The target is a thioredoxin family protein from Kangiella, and the sequence shown may be one domain of it.

Target sequence: MPNREEIILYTTFGCHLCEQVEAMIFALNEKKNLTKTHEVIAFDIIDDEKILEEYRTTIPVLKNRTTNEKLFWPFTFEELEKWFYRS

Starting binder sequence: PRPRYDVFGRMALRPIVRFFQDKGEHQLARNLIAYVKSISDQENLNRLLLLLYLIANDPDFTEAEAERMIGEVRGIPGEIAEMIREFFAYARSQ

The predicted pose of the binder on its target:
């Protein structure tokens, strides 16, 4: 059953803060087995002109595809964890 | 459905992209990124991403193993294969 919650990470290459958030997500997966319940899709903002215009100054940004809830940097690991697992 | 790479696949790709960017080879880095995005077969994409992960993260991963895995990526362009070999040499020189 493909019922993982889809999360979009808006990112690009050469983005140091994006690398930090990716590492935090990796650590969260080690802690809570995140991939059992979530799929975190990396979206390179340079691939879409409208997405680039929307996010170019705010990446990294996490967005829940179903709820449209967003998480903007800065945040702590604890805030990230609560955001992923908030019902 | 088109193969997808998640955040962990992106993490596997970043070290080789950074290596070429740090060398000033920005067009090669863009070519690599474009190639990865063009791969339509999930299994083939997974083989490439695993290869890149192992080069960057497993110091026991050998040159012979890397060559074997390059050969397993179906349709890999010669330019990309050579970039992977260059990255392997760099990763082992550190």
């Amino acid at each position: 059953m493909p019922n993982r919650e889809e999360i979009i990470l808006y990112t690009t290459f050469g983005c140091h803060l994006c690398e930090q958030v990716e590492a935090m997500i990796f650590a969260l997966n080690e802690k809570k087995n995140l991939t059992k319940t979530h799929e975190v899709i990396a979206f390179d903002i340079i691939d879409d002109e409208k997405i680039l215009e929307e996010y170019r100054t705010t990446i990294p940004v996490l967005k829940n595809r179903t709820t449209n809830e967003k998480l903007f940097w800065p945040f702590t690991f604890e805030e990230l964890e609560k955001w992923f697992y908030r019902s | 459905p088109r193969p997808r790479y998640d955040v962990f696949g992106r993490m596997a790709l970043r070290p080789i992209v950074r290596f070429f960017q740090d060398k000033g080879e920005h067009q090669l880095a863009r070519n690599l990124i474009a190639y990865v995005k063009s791969i339509s077969d999930q299994e083939n994409l997974n083989r490439l991403l695993l290869l890149l992960y192992l080069i960057a993260n497993d110091p026991d991963f050998t040159e012979a193993e890397a060559e074997r895995m390059i050969g397993e990526v179906r349709g890999i362009p010669g330019e990309i294969a050579e970039m992977i070999r260059e990255f392997f040499a760099y990763a082992r020189s550190q």

Everything said here about structure and binding is inferred by computation, and none of it has been observed in an experiment.

The starting design serves as the template, the design each mutant is compared with until a better one replaces it. In the first mutant, the substitution is aspartate 6 to serine, in the binder's loop just before helix 1. It removes a negative charge and leaves a small polar side chain. How does the mutant compare?

Prediction: computed binding stays about the same, and the template is kept. Asp6 only grazes the target's Val40, Ile41 and Ala42, and Ser6 does the same. The likely reason is that a side chain with so little contact has little to lose, whatever its charge.

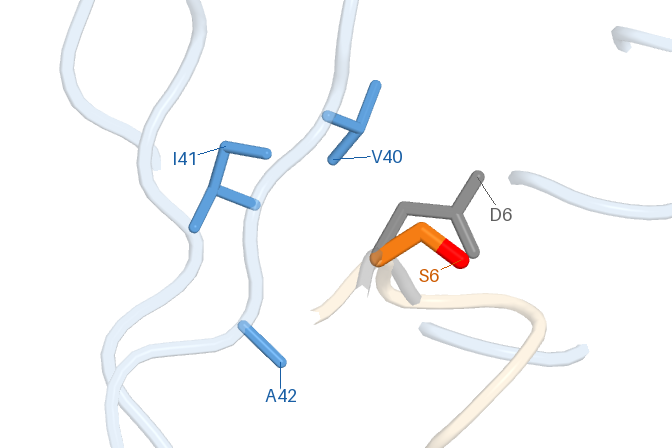
Aspartate 6 to serine, with the old side chain in gray, the new one in orange and the target's Val40, Ile41 and Ala42 in blue. In every panel, a dashed line is a polar contact in that particular model; the text goes by what most predictions agree on, which may be fewer bonds.

Helix 1 of the binder carries Arg10. The next substitution is arginine 10 to tyrosine, which trades a long, charged side chain for an aromatic ring with a hydroxyl group. Is the charge worth more here, or the ring?

Prediction: the mutant is superior by the score, and it becomes the new template. Arg10 packs against the target's Phe13, Ala42 and Asp44 and forms a salt bridge with Asp44. Tyr10 gives up that salt bridge but keeps a hydrogen bond to Asp44, and it packs on Thr11, Phe13 and Ala42. An aromatic ring probably suits the neighborhood of Phe13 better than a charged chain does.

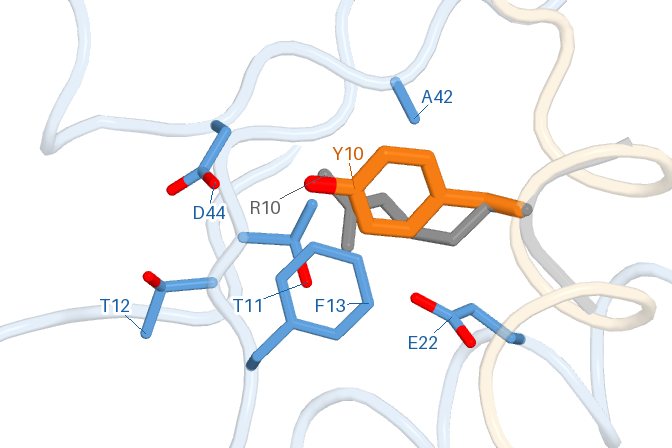
Arginine 10 to tyrosine, shown with the target's Thr11, Thr12, Phe13, Glu22, Ala42 and Asp44.

Further along helix 1, valine 17 to alanine trims a branched hydrophobic side chain to a single methyl group. What does the lost bulk cost?

Prediction: next to nothing, as the mutant is computed to be neither more nor less favorable than the template, which stays in place. Val17 packs on the target's Phe13, and so does Ala17. The hydrogen bond between the binder's Tyr10 and the target's Asp44 is no longer seen, yet the ranking hardly moves. Presumably the smaller hydrophobic group is enough at this spot.

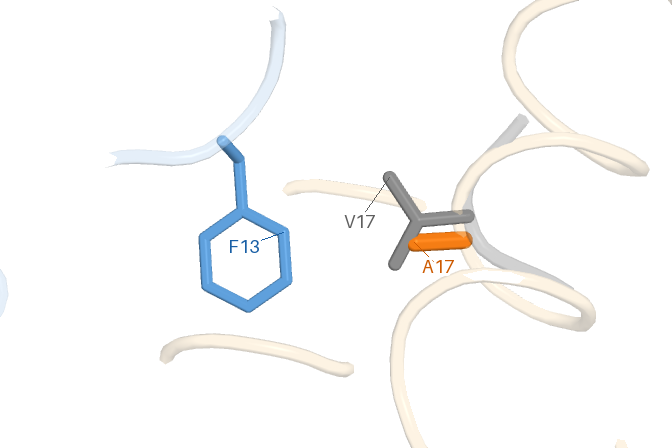
Valine 17 to alanine, beside the target's Phe13.

Val7 sits at the beginning of helix 1. The substitution valine 7 to glutamate puts a negative charge where there was a compact hydrophobic group. Does the interface accept it?

Prediction: the mutant is expected to be a weaker binder, so the template does not change. Val7 packs on the target's Glu22 and Val40, and its backbone hydrogen-bonds with that of Val40. Glu7 loses all of this and gains a salt bridge with the target's own Arg4. Nearby, the backbone hydrogen bond between the binder's Tyr5 and the target's Ala42 also disappears, while Tyr10 exchanges its bond to the Asp44 side chain for new ones to Glu22 and to the Asp44 backbone. A likely cause is that an acidic group fits poorly beside Val40 and the acidic Glu22.

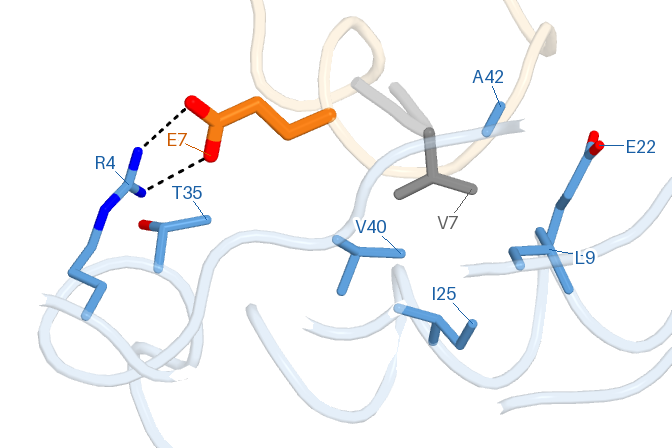
Valine 7 to glutamate, with the target's Arg4, Leu9, Glu22, Ile25, Thr35, Val40 and Ala42.

Back in the loop before helix 1, arginine 4 to phenylalanine replaces a positive charge with an aromatic ring. Which does this position prefer?

Prediction: neither, it seems, since predicted affinity is essentially level and the template remains. Arg4 of the binder forms a salt bridge with the target's Glu6 and packs on Ile41. Phe4 loses the salt bridge and makes only slight contact with Ile41 and Ala42. The contacts alone would suggest a loss, so they do not explain the tie.

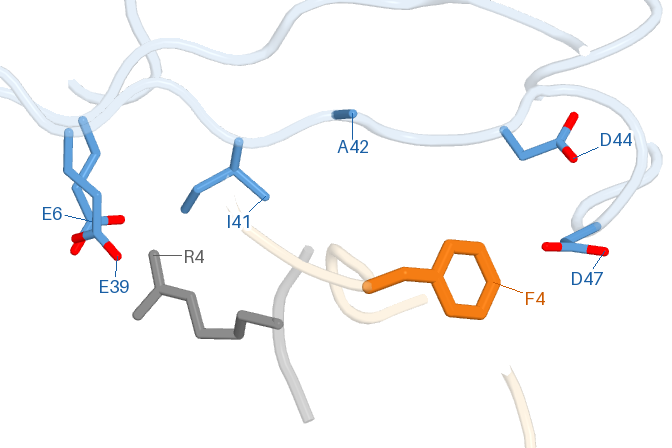
Arginine 4 to phenylalanine, with the target's Glu6, Glu39, Ile41, Ala42, Asp44 and Asp47.

Phe8, one turn before Tyr10 and Met11 on helix 1, is large and nonpolar. The substitution phenylalanine 8 to asparagine makes it smaller and polar. What follows?

Prediction: the mutant is inferior by the score, and the template holds. Phe8 packs against the target's Ile25, Phe26, Asn29 and Thr35, whereas Asn8 keeps no steady contact with the target. The binder's Met11 also loses its packing on Phe26. The probable reason is that a short polar side chain cannot replace the nonpolar surface of a phenyl ring.

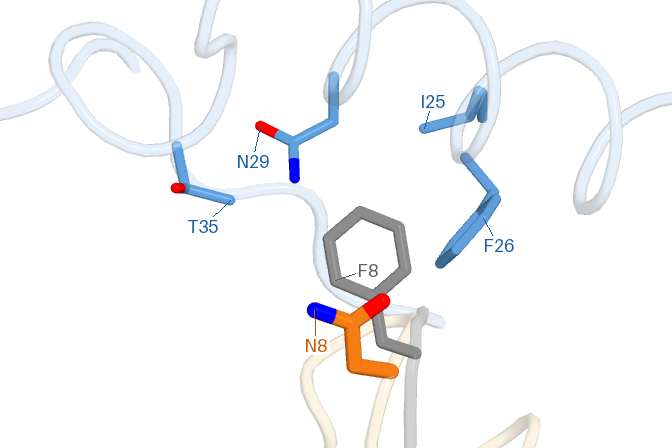
Phenylalanine 8 to asparagine, with the target's Ile25, Phe26, Asn29 and Thr35.

A tyrosine has already replaced an arginine on this helix. Now the substitution is arginine 14 to tyrosine, one turn further on. Does the same exchange work here?

Prediction: it does not, because computed binding goes down and the template is retained. Arg14 forms salt bridges with the target's Glu19 and Glu22 and hydrogen bonds to Thr11 and to the backbone of Thr12. Tyr14 packs on Phe13, Glu19 and Glu22 and hydrogen-bonds to Glu22, but the salt bridges and both threonine bonds are gone. With two acidic residues alongside, a positive charge is probably what matters most.

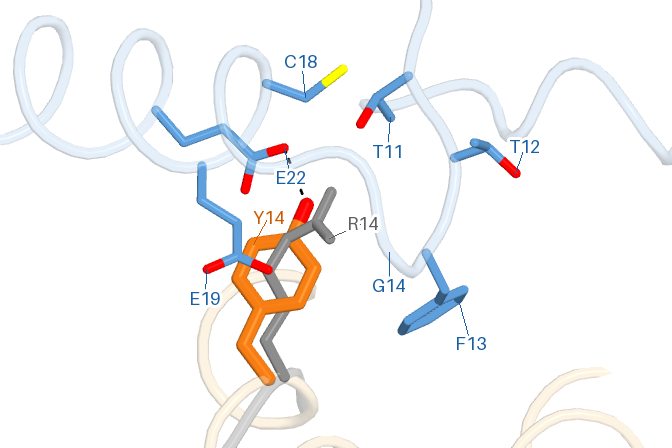
Arginine 14 to tyrosine, with the target's Thr11, Thr12, Phe13, Gly14, Cys18, Glu19 and Glu22.

Tyr5 lies in the loop leading into helix 1. Tyrosine 5 to isoleucine swaps an aromatic side chain for a smaller, branched, wholly nonpolar one. Better, worse or no different?

Prediction: far better, and this mutant takes over as the template. The listed contacts hardly account for so large a gain. Tyr5 and Ile5 share the same backbone hydrogen bond with the target's Ala42. Elsewhere, the binder's Val7 gains packing on Ile25, while Tyr10 loses its hydrogen bond to Asp44. The cause may lie in something these contacts do not show.

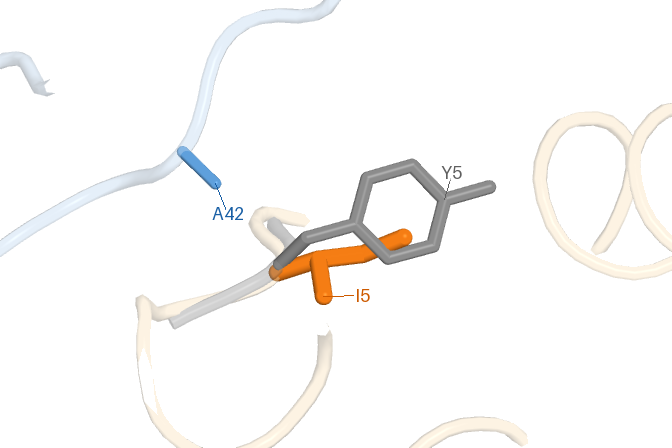
Tyrosine 5 to isoleucine, with the target's Ala42.

Position 8 comes up again, now against the Ile5 template. Phenylalanine 8 to histidine keeps an aromatic ring, but a smaller and more polar one. Is being aromatic enough?

Prediction: no, the mutant is computed to be much less favorable, and the template stands. Phe8 packs on the target's Phe26, Asn29 and Thr35 in this template, and His8 keeps only Phe26. The binder's Val7 loses its packing on Ile25, and Arg14 its packing on Glu22. The polarity of the new ring is a plausible reason.

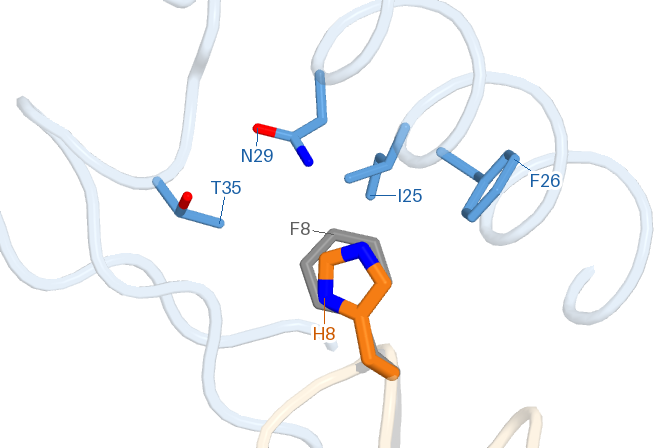
Phenylalanine 8 to histidine, with the target's Ile25, Phe26, Asn29 and Thr35.

What if the side chain at this position stays nonpolar but gives up its ring? The substitution is phenylalanine 8 to methionine, a long and flexible replacement.

Prediction: predicted affinity decreases, though not as sharply as with histidine, and the template is not replaced. Met8 packs on the target's Phe26 but no longer on Asn29 or Thr35. Its nonpolar character may soften the loss, while its slimmer shape leaves part of the phenyl ring's contact unfilled.

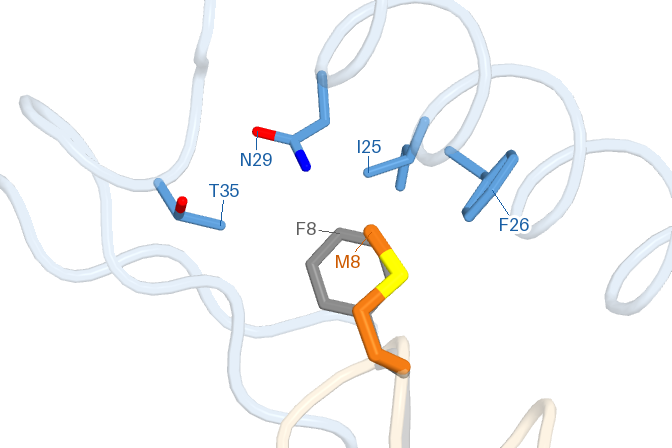
Phenylalanine 8 to methionine, with the target's Ile25, Phe26, Asn29 and Thr35.

Isoleucine and leucine have the same atoms, branched at different points. In the loop, isoleucine 5 to leucine tests whether that detail counts. Does it?

Prediction: it appears to, as the mutant is expected to be a weaker binder and Ile5 stays in the template. Both side chains leave the backbone hydrogen bond with the target's Ala42 intact, and no other contact change is seen. The contacts therefore do not explain the drop.

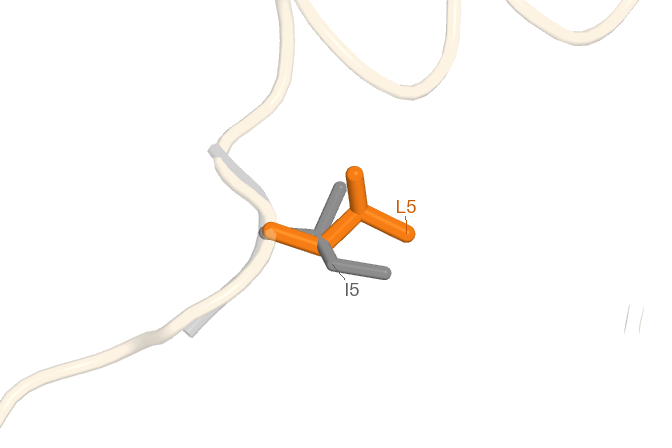
Isoleucine 5 to leucine, with no target residue close enough to be drawn.

One turn beyond Arg14 on helix 1 is Arg18. Arginine 18 to isoleucine removes its charge and leaves a nonpolar side chain. How much depends on that charge?

Prediction: a great deal, since the mutant is far inferior by the score, and the template carries on unchanged. Arg18 forms a salt bridge with the target's Glu19, while Ile18 merely brushes Gly14. The binder's Phe8 gains packing on Ile25, but Arg14 loses packing on Glu22 and Lys37 loses it on Asp44. The lost charge pairing with Glu19 is the likeliest reason.

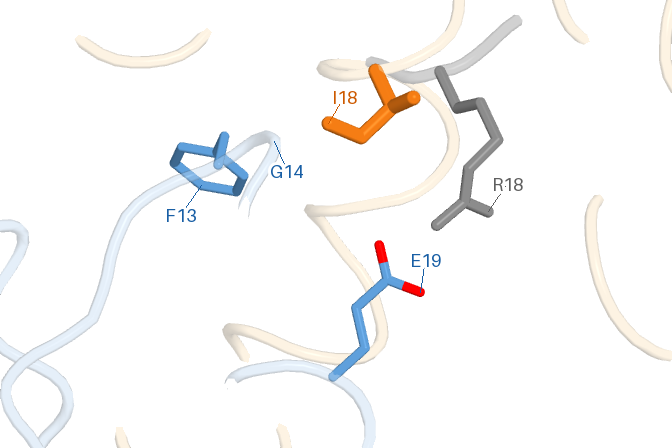
Arginine 18 to isoleucine, with the target's Phe13, Gly14 and Glu19.

Phenylalanine 8 to glycine goes further than the earlier changes at this position and removes the side chain altogether. What is left of the binding?

Prediction: computed binding goes down steeply, and the template is untouched. Phe8's packing on the target's Phe26, Asn29 and Thr35 vanishes, and Gly8 has no steady contact to offer in return. The binder's Val7 picks up packing on Leu9, which evidently does not compensate. Without a side chain, there is simply nothing to fill the space.

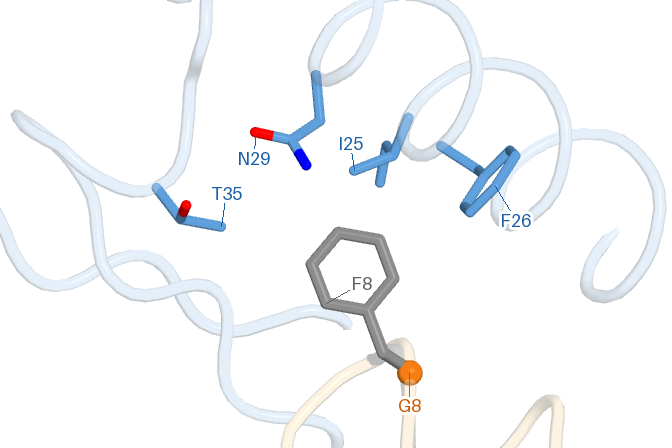
Phenylalanine 8 to glycine, with the target's Ile25, Phe26, Asn29 and Thr35.

Helix 4 of the binder includes Gly71. Glycine 71 to serine adds a small polar side chain. Does the target notice?

Prediction: apparently not, for the mutant ranks level with the template, which is kept. Neither Gly71 nor Ser71 has a steady contact with the target, so a direct effect on binding is not expected.

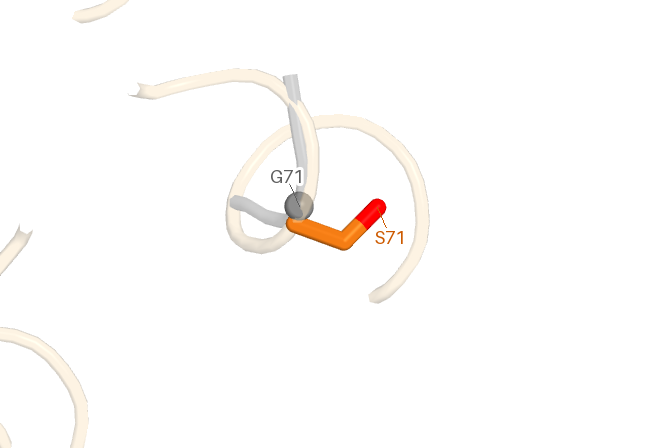
Glycine 71 to serine, with no target residue close enough to be drawn.

Position 10 on helix 1 now holds tyrosine. Tyrosine 10 to tryptophan enlarges the aromatic surface and replaces the hydroxyl group with a ring nitrogen. Is the larger ring welcome?

Prediction: the mutant is expected to be a stronger binder, and it becomes the template. Tyr10 packs on the target's Thr11, Phe13 and Ala42. Trp10 keeps those three, adds Thr12 and Asp44, and forms a hydrogen bond to Glu22. The binder's Arg14 loses its packing on Glu22. The larger aromatic surface probably accounts for the wider contact.

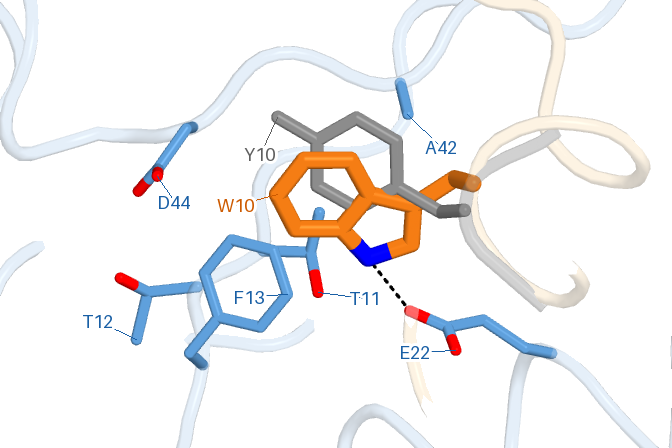
Tyrosine 10 to tryptophan, with the target's Thr11, Thr12, Phe13, Glu22, Ala42 and Asp44.

On helix 2, isoleucine 33 to valine shortens a branched nonpolar side chain by one carbon. Can it be spared?

Prediction: it can, with the mutant computed to be about as favorable as the template, which stays. Ile33 packs on the target's Phe13, and Val33 does too. The two side chains are probably alike enough to do the same job.

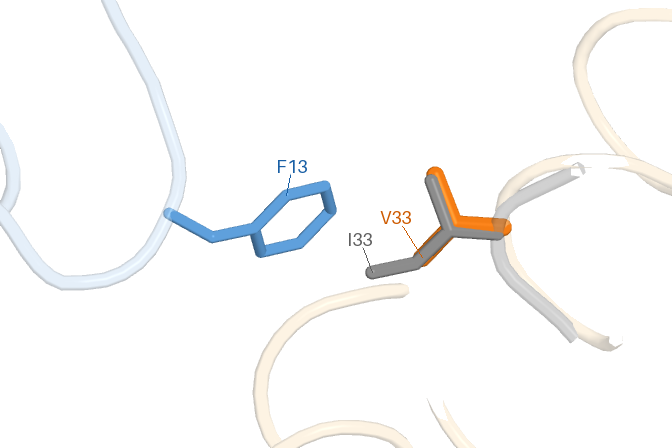
Isoleucine 33 to valine, beside the target's Phe13.

Alanine 66 to leucine, on helix 4, adds nonpolar bulk. Does that strengthen the design?

Prediction: predicted affinity is practically unaltered, and the template is retained. Neither Ala66 nor Leu66 has a steady contact with the target, so the added bulk has nothing there to pack against.

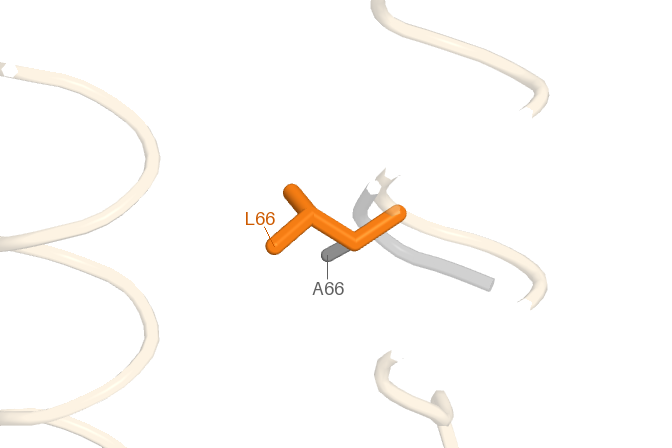
Alanine 66 to leucine, with no target residue close enough to be drawn.

The overall best is therefore the mutant with Ile5 and Trp10, computed to be a far stronger binder than the starting design.

Final binder sequence: PRPRIDVFGWMALRPIVRFFQDKGEHQLARNLIAYVKSISDQENLNRLLLLLYLIANDPDFTEAEAERMIGEVRGIPGEIAEMIREFFAYARSQ

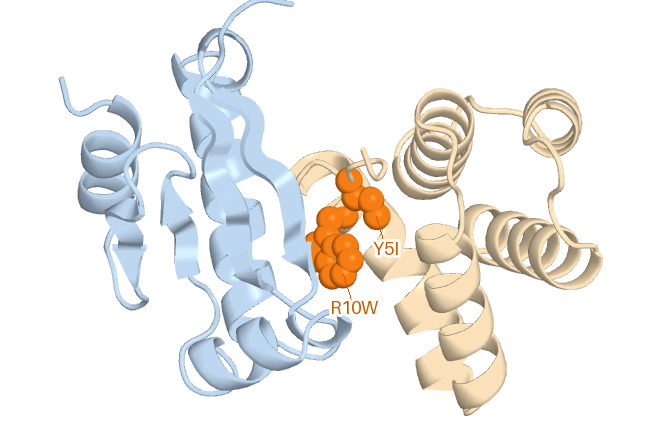
The whole final complex, with the target in pale blue, the binder in pale orange and the side chains that differ from the start as orange spheres.

What does this target want from a binder? The predictions favor a helix 1 that offers different chemistry at each contact point. Position 10 calls for a large aromatic side chain near the target's Phe13 and Ala42: tyrosine ranks above arginine, and tryptophan above tyrosine. Position 8 calls for phenylalanine against Phe26, Asn29 and Thr35, as asparagine, histidine, methionine and glycine all rank lower. Positions 14 and 18 favor arginine, facing the acidic Glu19 and, for Arg14, Glu22 as well. Valine is preferred over glutamate at position 7, beside Val40.

In the loop, isoleucine at position 5 outranks both tyrosine and leucine, a clear preference that the contacts leave unexplained. Other places are more forgiving: position 4 takes arginine or phenylalanine, position 6 aspartate or serine, position 17 valine or alanine, and position 33 isoleucine or valine. The substitutions tried at 66 and 71, away from the target, change little.

The changes to avoid, on these predictions, are polar or undersized side chains at position 8, a negative charge at position 7, and the loss of positive charge at positions 14 and 18. One more lesson concerns context: tyrosine in place of arginine helps at position 10 but hurts at position 14, so the target residues nearby are a better guide than any general ranking of side chains.